# Tuning a helical minibinder against a Xanthomonadales sulfurtransferase

The target is a sulfurtransferase from a Xanthomonadales bacterium, and the binder has 89 residues.

Target sequence: MNDSLEVGNGDVLPLDEYGHLRNRDDWSPVVADRMAEQDGIELSNQHWLVIEILREYFDEFGIESPMRVLVSRLKMRGSGAWANSRALYQLFPEGPVRQGSRYGGLPIPLSCI

Starting binder: SEEEEKKRRLKRLIEKLAMAIFLYARAIAKHLNKALERVESSEELSEEDIEYIEEVIEDAKETVKDMASIAKEILEDAEETLEELKEAQ

Computed backbone of the complex, before any changes:
Amino acid sequence: MNDSLEVGNGDVLPLDEYGHLRNRDDWSPVVADRMAEQDGIELSNQHWLVIEILREYFDEFGIESPMRVLVSRLKMRGSGAWANSRALYQLFPEGPVRQGSRYGGLPIPLSCI
Amino acid sequence: SEEEEKKRRLKRLIEKLAMAIFLYARAIAKHLNKALERVESSEELSEEDIEYIEEVIEDAKETVKDMASIAKEILEDAEETLEELKEAQ
Repeated sequence: MNDSLEVGNGDVLPLDEYGHLRNRDDWSPVVADRMAEQDGIELSNQHWLVIEILREYFDEFGIESPMRVLVSRLKMRGSGAWANSRALYQLFPEGPVRQGSRYGGLPIPLSCI
Repeated sequence: SEEEEKKRRLKRLIEKLAMAIFLYARAIAKHLNKALERVESSEELSEEDIEYIEEVIEDAKETVKDMASIAKEILEDAEETLEELKEAQ
């Protein structure tokens, strides 16, 4: 498993054993793009909205967002047409909270260890 | 050695459990504090205030359930690891 991520100009950011950023302060949108590219995913506006919600929840509560909360917050932002589990798994095939947390520079969800 | 490996795994599981309990308890307290703030910020609780408080309490309940589920899984893994460690001795 890679222990670092290259983000241009030779900058190298440390990763934990799960491939998540070791230091949340290293995160930037470029980091998110790089990590999604590793999974063959090009981040769309819908992906970015999920990532934003996950980061906000973690900033507030210090734990991963439950799926119910993610769906609810998407609906509050006018995204009700795709605020459901099926659509979220189409965006994030390995799991919206798991993949979204990695792309968002958040620790691996405790439920995933 | 096999014994040292299982001891390291048991140690990691105990550390993971302690961290999970701490983080989830802190999150639960934050949810409940948001409810308290709403109760204290209003002289009379509107229907909107009550709905907000209900949602916050529901979020807290879900967080408690998640903590219990994670703790149960870790404790079961720790018990299995401990049994294996006893067999290696």

Every structure and binding outcome here comes from computation, not measurement.

The binder meets the target with two helices. On helix 1, K16, Y24 and A27 lie against target I113, L110 and I63, while K30, H31 and K34 gather around target F61 and E60. On helix 2, D59 and E62 pair with target R68, and I70 rests on target S111. Each design is compared with the baseline, meaning the best one so far.

## K16->Y, Y24->L, I70->W

K16 holds target I113, Y24 touches target I63, L110 and E64, and I70 meets target S111. This variant has lower predicted affinity than the baseline. No reliable pose emerges; losing the hydrogen bonds from K16 and Y24 may contribute.

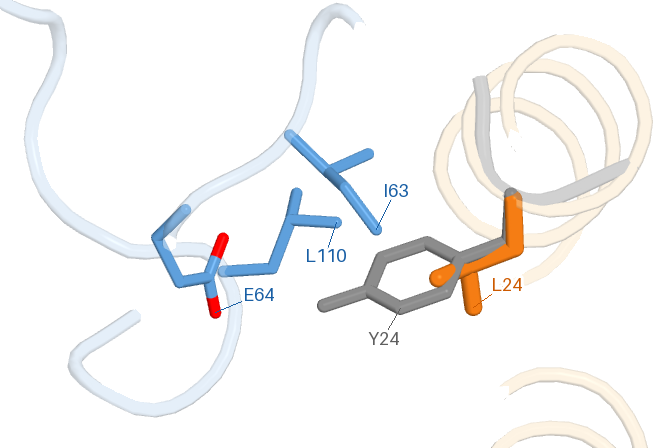
Y24->L near target I63, E64 and L110, with the old side chain gray, the new one orange and target residues blue. Dashes in these pictures mark polar contacts in a single prediction; some don't hold up in repeat predictions, and the text doesn't count them.

## K30->N, H31->E, K34->Y

All three original residues touch target F61, and the lysines also bond to target E60. With these changes, predicted recognition deteriorates sharply, leaving the placement uncertain. Removing two positive charges and adding a negative one probably suits E60 poorly.

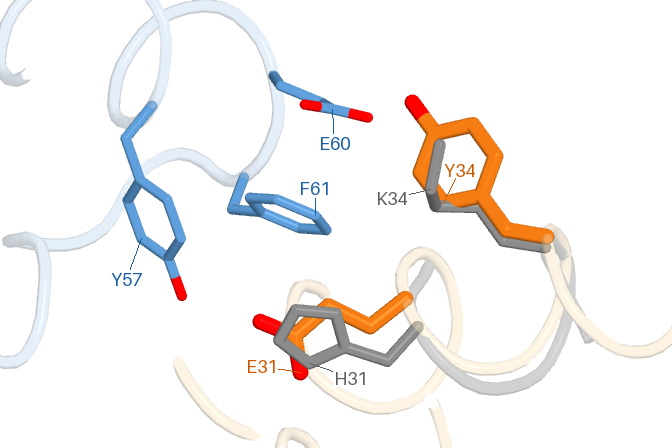
K34->Y and H31->E, overlaid on the earlier pose, near target Y57, E60 and F61.

## H31->M

H31 lies against target F61. Under this change, modelled binding is better, making this the new baseline. Methionine keeps the contact, and binder K34 now also nestles against target E60. A flexible, nonpolar chain likely fits the aromatic ring better than histidine.

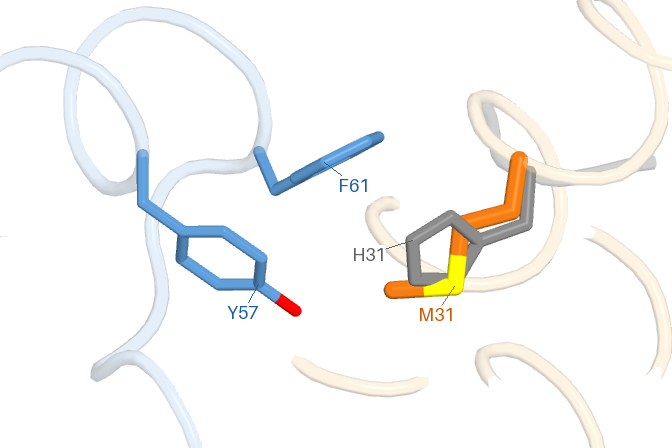
H31->M near target Y57 and F61.

## K16->R

K16 leans on target I113 and hydrogen-bonds to its backbone. With arginine, computed affinity holds about steady, so lysine stays. R16 only grazes I113, suggesting the original hydrogen bond is dispensable.

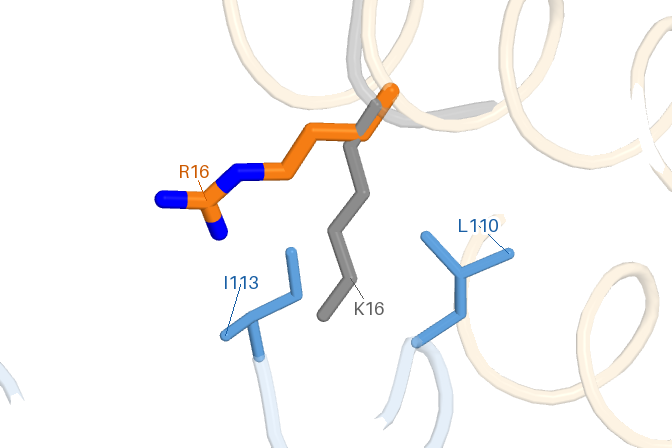
K16->R near target L110 and I113.

## A27->Y

A27 tucks against target F61 and I63. The variant's predicted affinity drops far below the baseline. It has no dependable pose, probably because tyrosine needs more room than this spot offers.

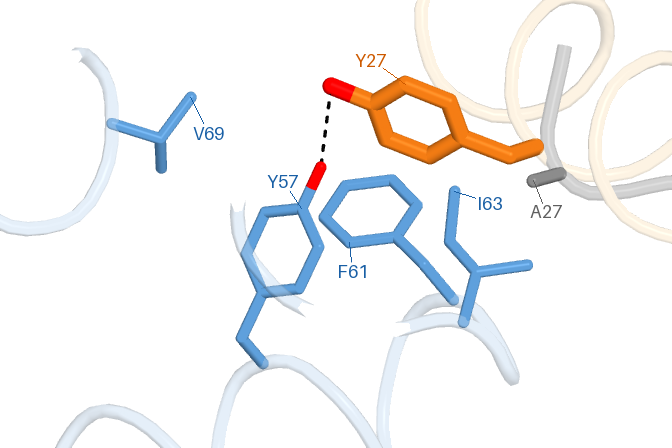
A27->Y near target Y57, F61, I63 and V69.

## A27->V, K34->Y, D66->I

A27 contacts target F61 and I63, K34 pairs with target E60, and D66 brushes target P66. Make these changes and expected recognition deteriorates badly. The docking is unresolved; crowding at 27 or the missing lysine charge could be responsible.

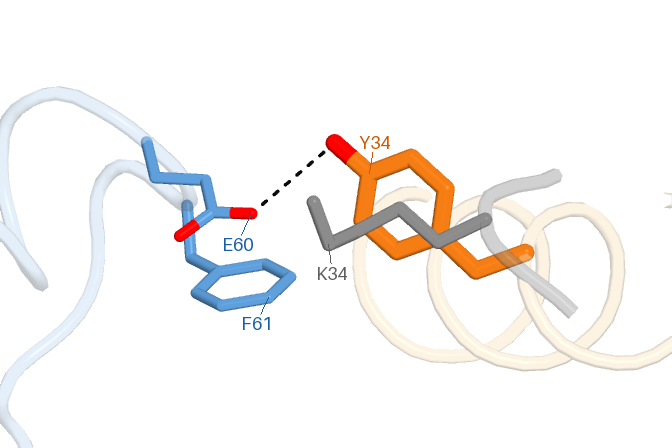
K34->Y near target E60 and F61.

## A27->W

Tryptophan replaces the methyl group facing target F61 and I63. Modelled binding is much worse, with no trustworthy pose. As with tyrosine, a large ring probably holds the helix away from the target.

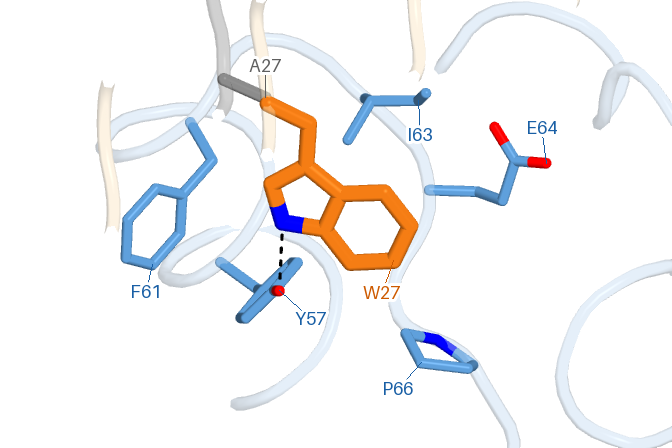
A27->W near target Y57, F61, I63 and P66.

## E62->T

E62 touches target P66 and forms a salt bridge with target R68. Computed affinity stays about level, and the baseline stands. Threonine keeps the P66 contact and hydrogen-bonds to R68, so a neutral polar group seems sufficient.

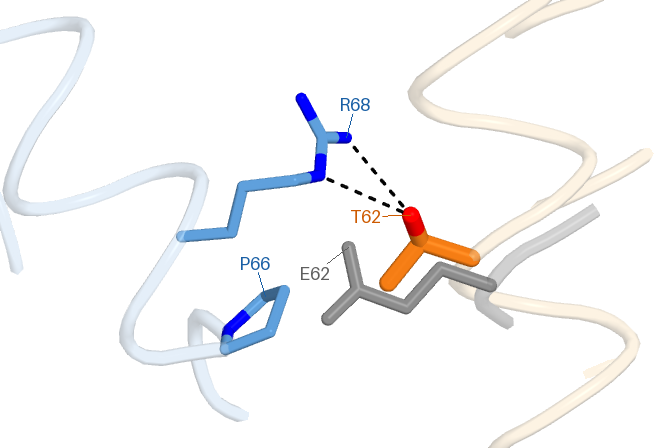
E62->T near target P66 and R68.

## A20->V, L23->S, K34->E

A20 and L23 skim target L110, L23 also skims target I63, and K34 pairs with target E60. This variant roughly matches the baseline in predicted affinity and is not kept. V20 settles onto L110, S23 makes only light contacts, and binder K30 leans on E60. E34 puts like charges together, so gains and losses may cancel.

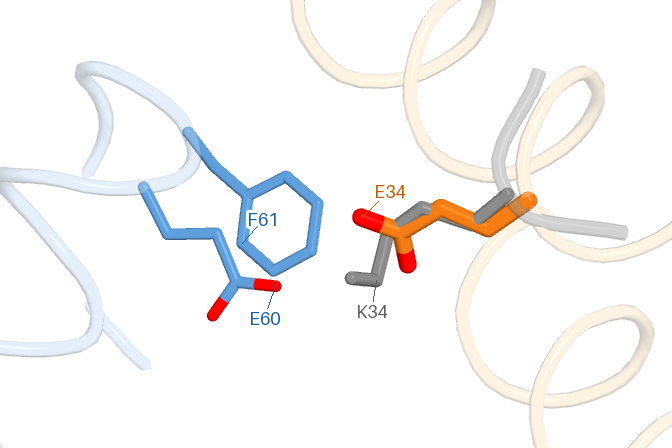
K34->E near target E60 and F61.

## D59->L

D59 forms a salt bridge with target R68. With leucine here, predicted recognition improves, and the baseline advances. L59 gives up that pairing to press against target F61. Covering the ring is apparently worth more than the charge pair.

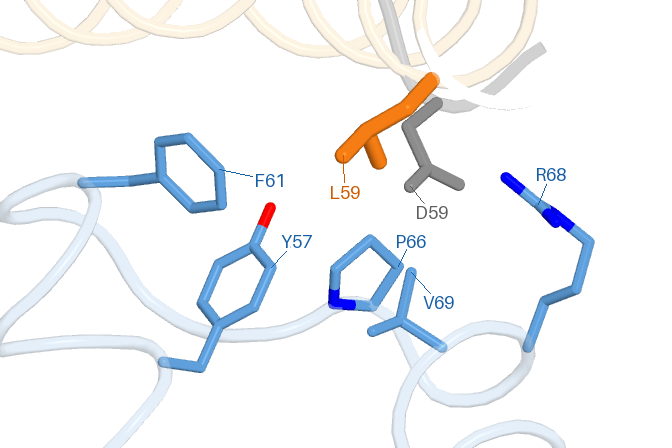
D59->L near target Y57, F61, P66, R68 and V69.

## I50->L

I50, on helix 2, has no consistent target contact. Modelled binding is essentially unaffected, so isoleucine stays. Leucine makes no lasting contact either, which fits a conservative swap outside the interface.

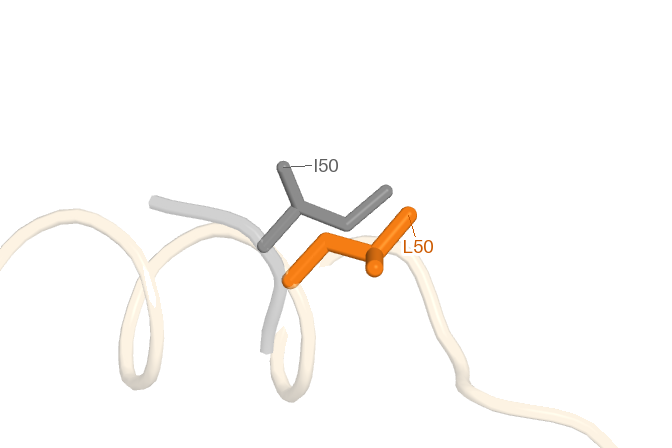
I50->L, with no target residue close enough to draw.

## L23->I, Y24->R, K30->I

L23 lightly touches target G62, I63 and L110, Y24 covers the latter two and bonds to target E64, and K30 meets target F61. Computed affinity falls steeply.

I23 contacts I63 and L110, I30 keeps F61, and salt bridges form from R24 to E64 and from binder E55 to target R68. However, the tyrosine's packing is gone, binder K34 and E62 lose target E60 and P66 respectively, and binder D66 approaches the like-charged E64. The new charge pairs apparently cannot offset this.

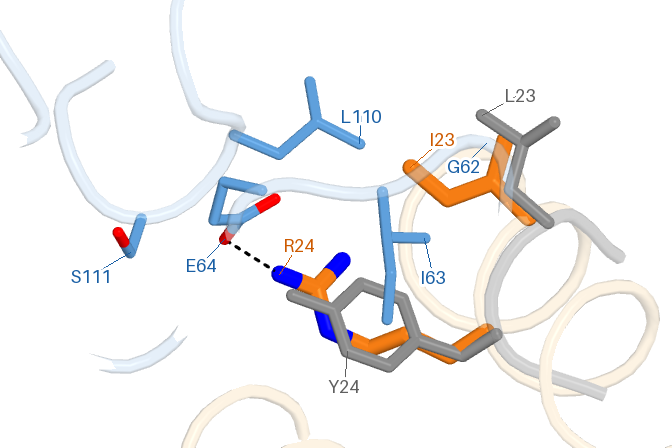
Y24->R and L23->I near target I63, E64 and L110.

## A20->D, K34->Q, L59->P

A20 grazes target L110, K34 pairs with target E60, and both K34 and L59 touch target F61. The variant's predicted affinity is far lower, and its position is unclear. Proline may disrupt helix 2, and aspartate is a poor neighbor for L110.

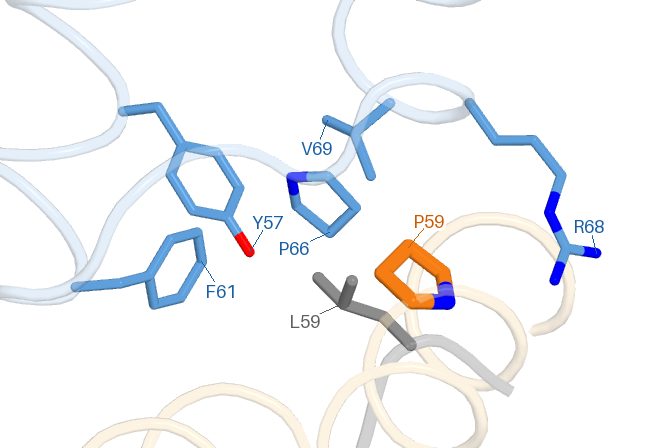
L59->P near target F61, P66 and R68.

## M31->L, E62->Y, I70->A

M31 contacts target F61, E62 contacts target P66 and R68, and I70 contacts target L110 and S111. Expected recognition deteriorates greatly. Without a credible pose the cause is open, though alanine would leave less nonpolar surface against L110.

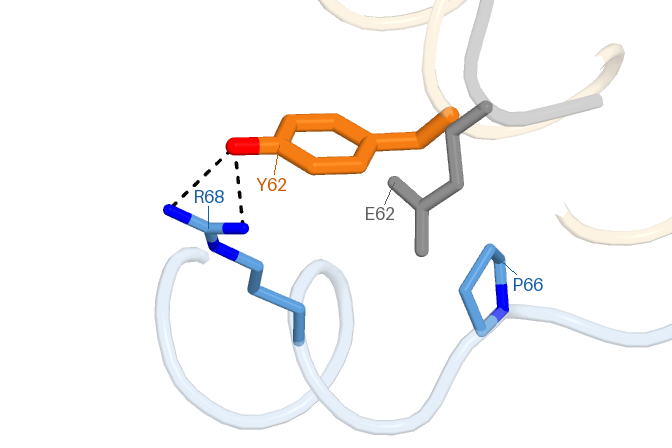
E62->Y near target P66 and R68.

## E62->Q

Glutamine removes the charge from the residue touching target P66 and pairing with target R68. Modelled binding is about the same, and the baseline is unchanged. Q62 rests along R68, again suggesting this salt bridge is optional.

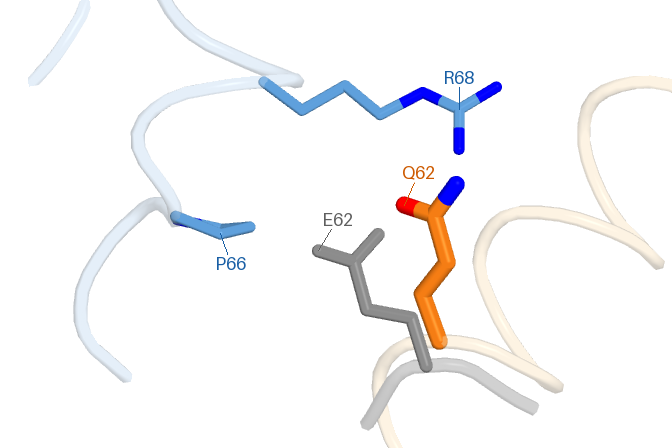
E62->Q near target P66 and R68.

## M19->L, A20->V, E62->Q

M19 has no stable target contact, A20 skims target L110, and E62 meets target P66 and R68. Computed affinity rises, and all three changes enter the baseline.

L19 brushes L110, V20 sits firmly on it, Q62 lies along R68, and binder D66 gains a salt bridge to R68. Since E62->Q alone made little difference, better coverage of L110 is a plausible reason, but no single change can be credited.

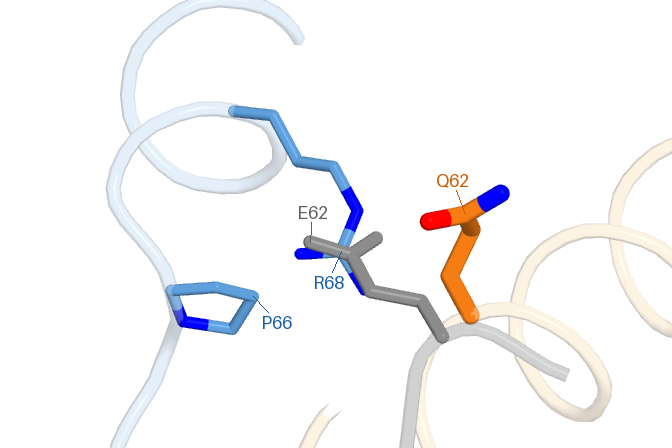
E62->Q near target P66 and R68.

## L19->Y, K30->Q, M31->E

L19 grazes target L110, while K30 and M31 flank target F61. Predicted affinity for this variant is well below the baseline, with no convincing pose. Glutamate at 31 again accompanies a large loss, perhaps because it brings charge to a nonpolar contact near target E60.

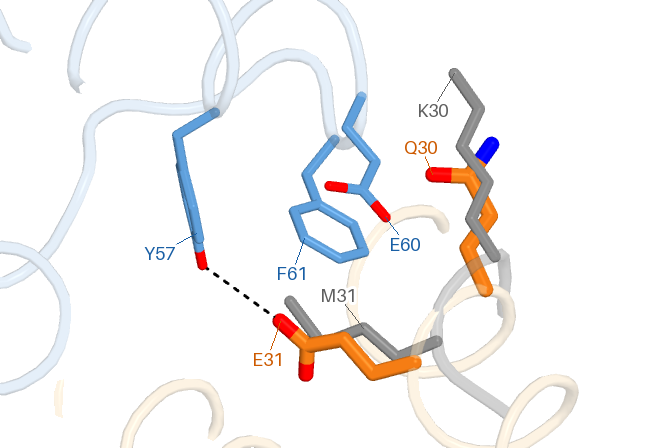
M31->E and K30->Q near target Y57, E60 and F61.

## A27->F, L59->P, I70->V

A27 and L59 touch target F61, A27 also touches target I63, and I70 meets target S111. With these changes, modelled recognition deteriorates severely. The pose is undetermined; crowding at 27 and a proline within helix 2 are both plausible causes.

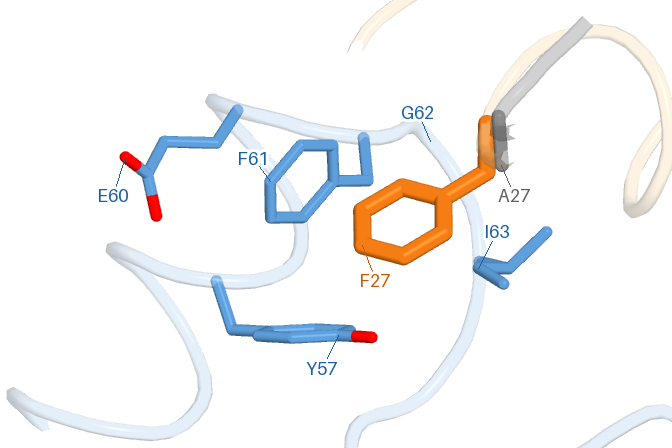
A27->F, overlaid on the earlier pose, near target Y57, F61 and I63.

## The final design

The best design carries M19->L, A20->V, H31->M, D59->L and E62->Q. Its predicted binding is far better than the starting design's, and its interface is modelled with confidence.

Final binder: SEEEEKKRRLKRLIEKLALVIFLYARAIAKMLNKALERVESSEELSEEDIEYIEEVIELAKQTVKDMASIAKEILEDAEETLEELKEAQ

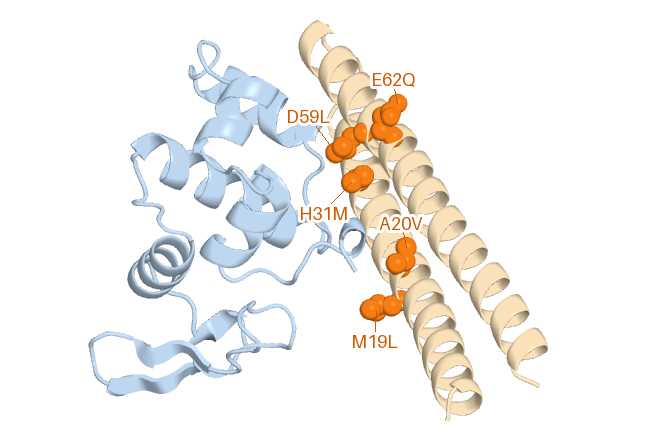
The final complex, with the target pale blue, the binder pale orange and changed side chains as orange spheres.

## What this target wants

The predictions favor nonpolar coverage of target F61, I63 and L110. The clearest evidence is for methionine at binder position 31 and leucine at 59, both against F61. Alanine suits 27, where every larger residue tried was in a much worse design. L19 and V20 near L110 are supported only as part of a combination. Y24 and I70 are worth retaining, though neither was changed alone.

The polar positions look more forgiving. Lysine or arginine serves at 16, and glutamate, threonine or glutamine at 62. The final model pairs binder K34 with target E60 and binder D66 with target R68, but salt bridges alone are a poor guide to predicted affinity.

Above all, the predictions argue against large rings at 27. On the weaker evidence of combined changes, they also disfavor glutamate at 31, proline at 59 and arginine in place of Y24.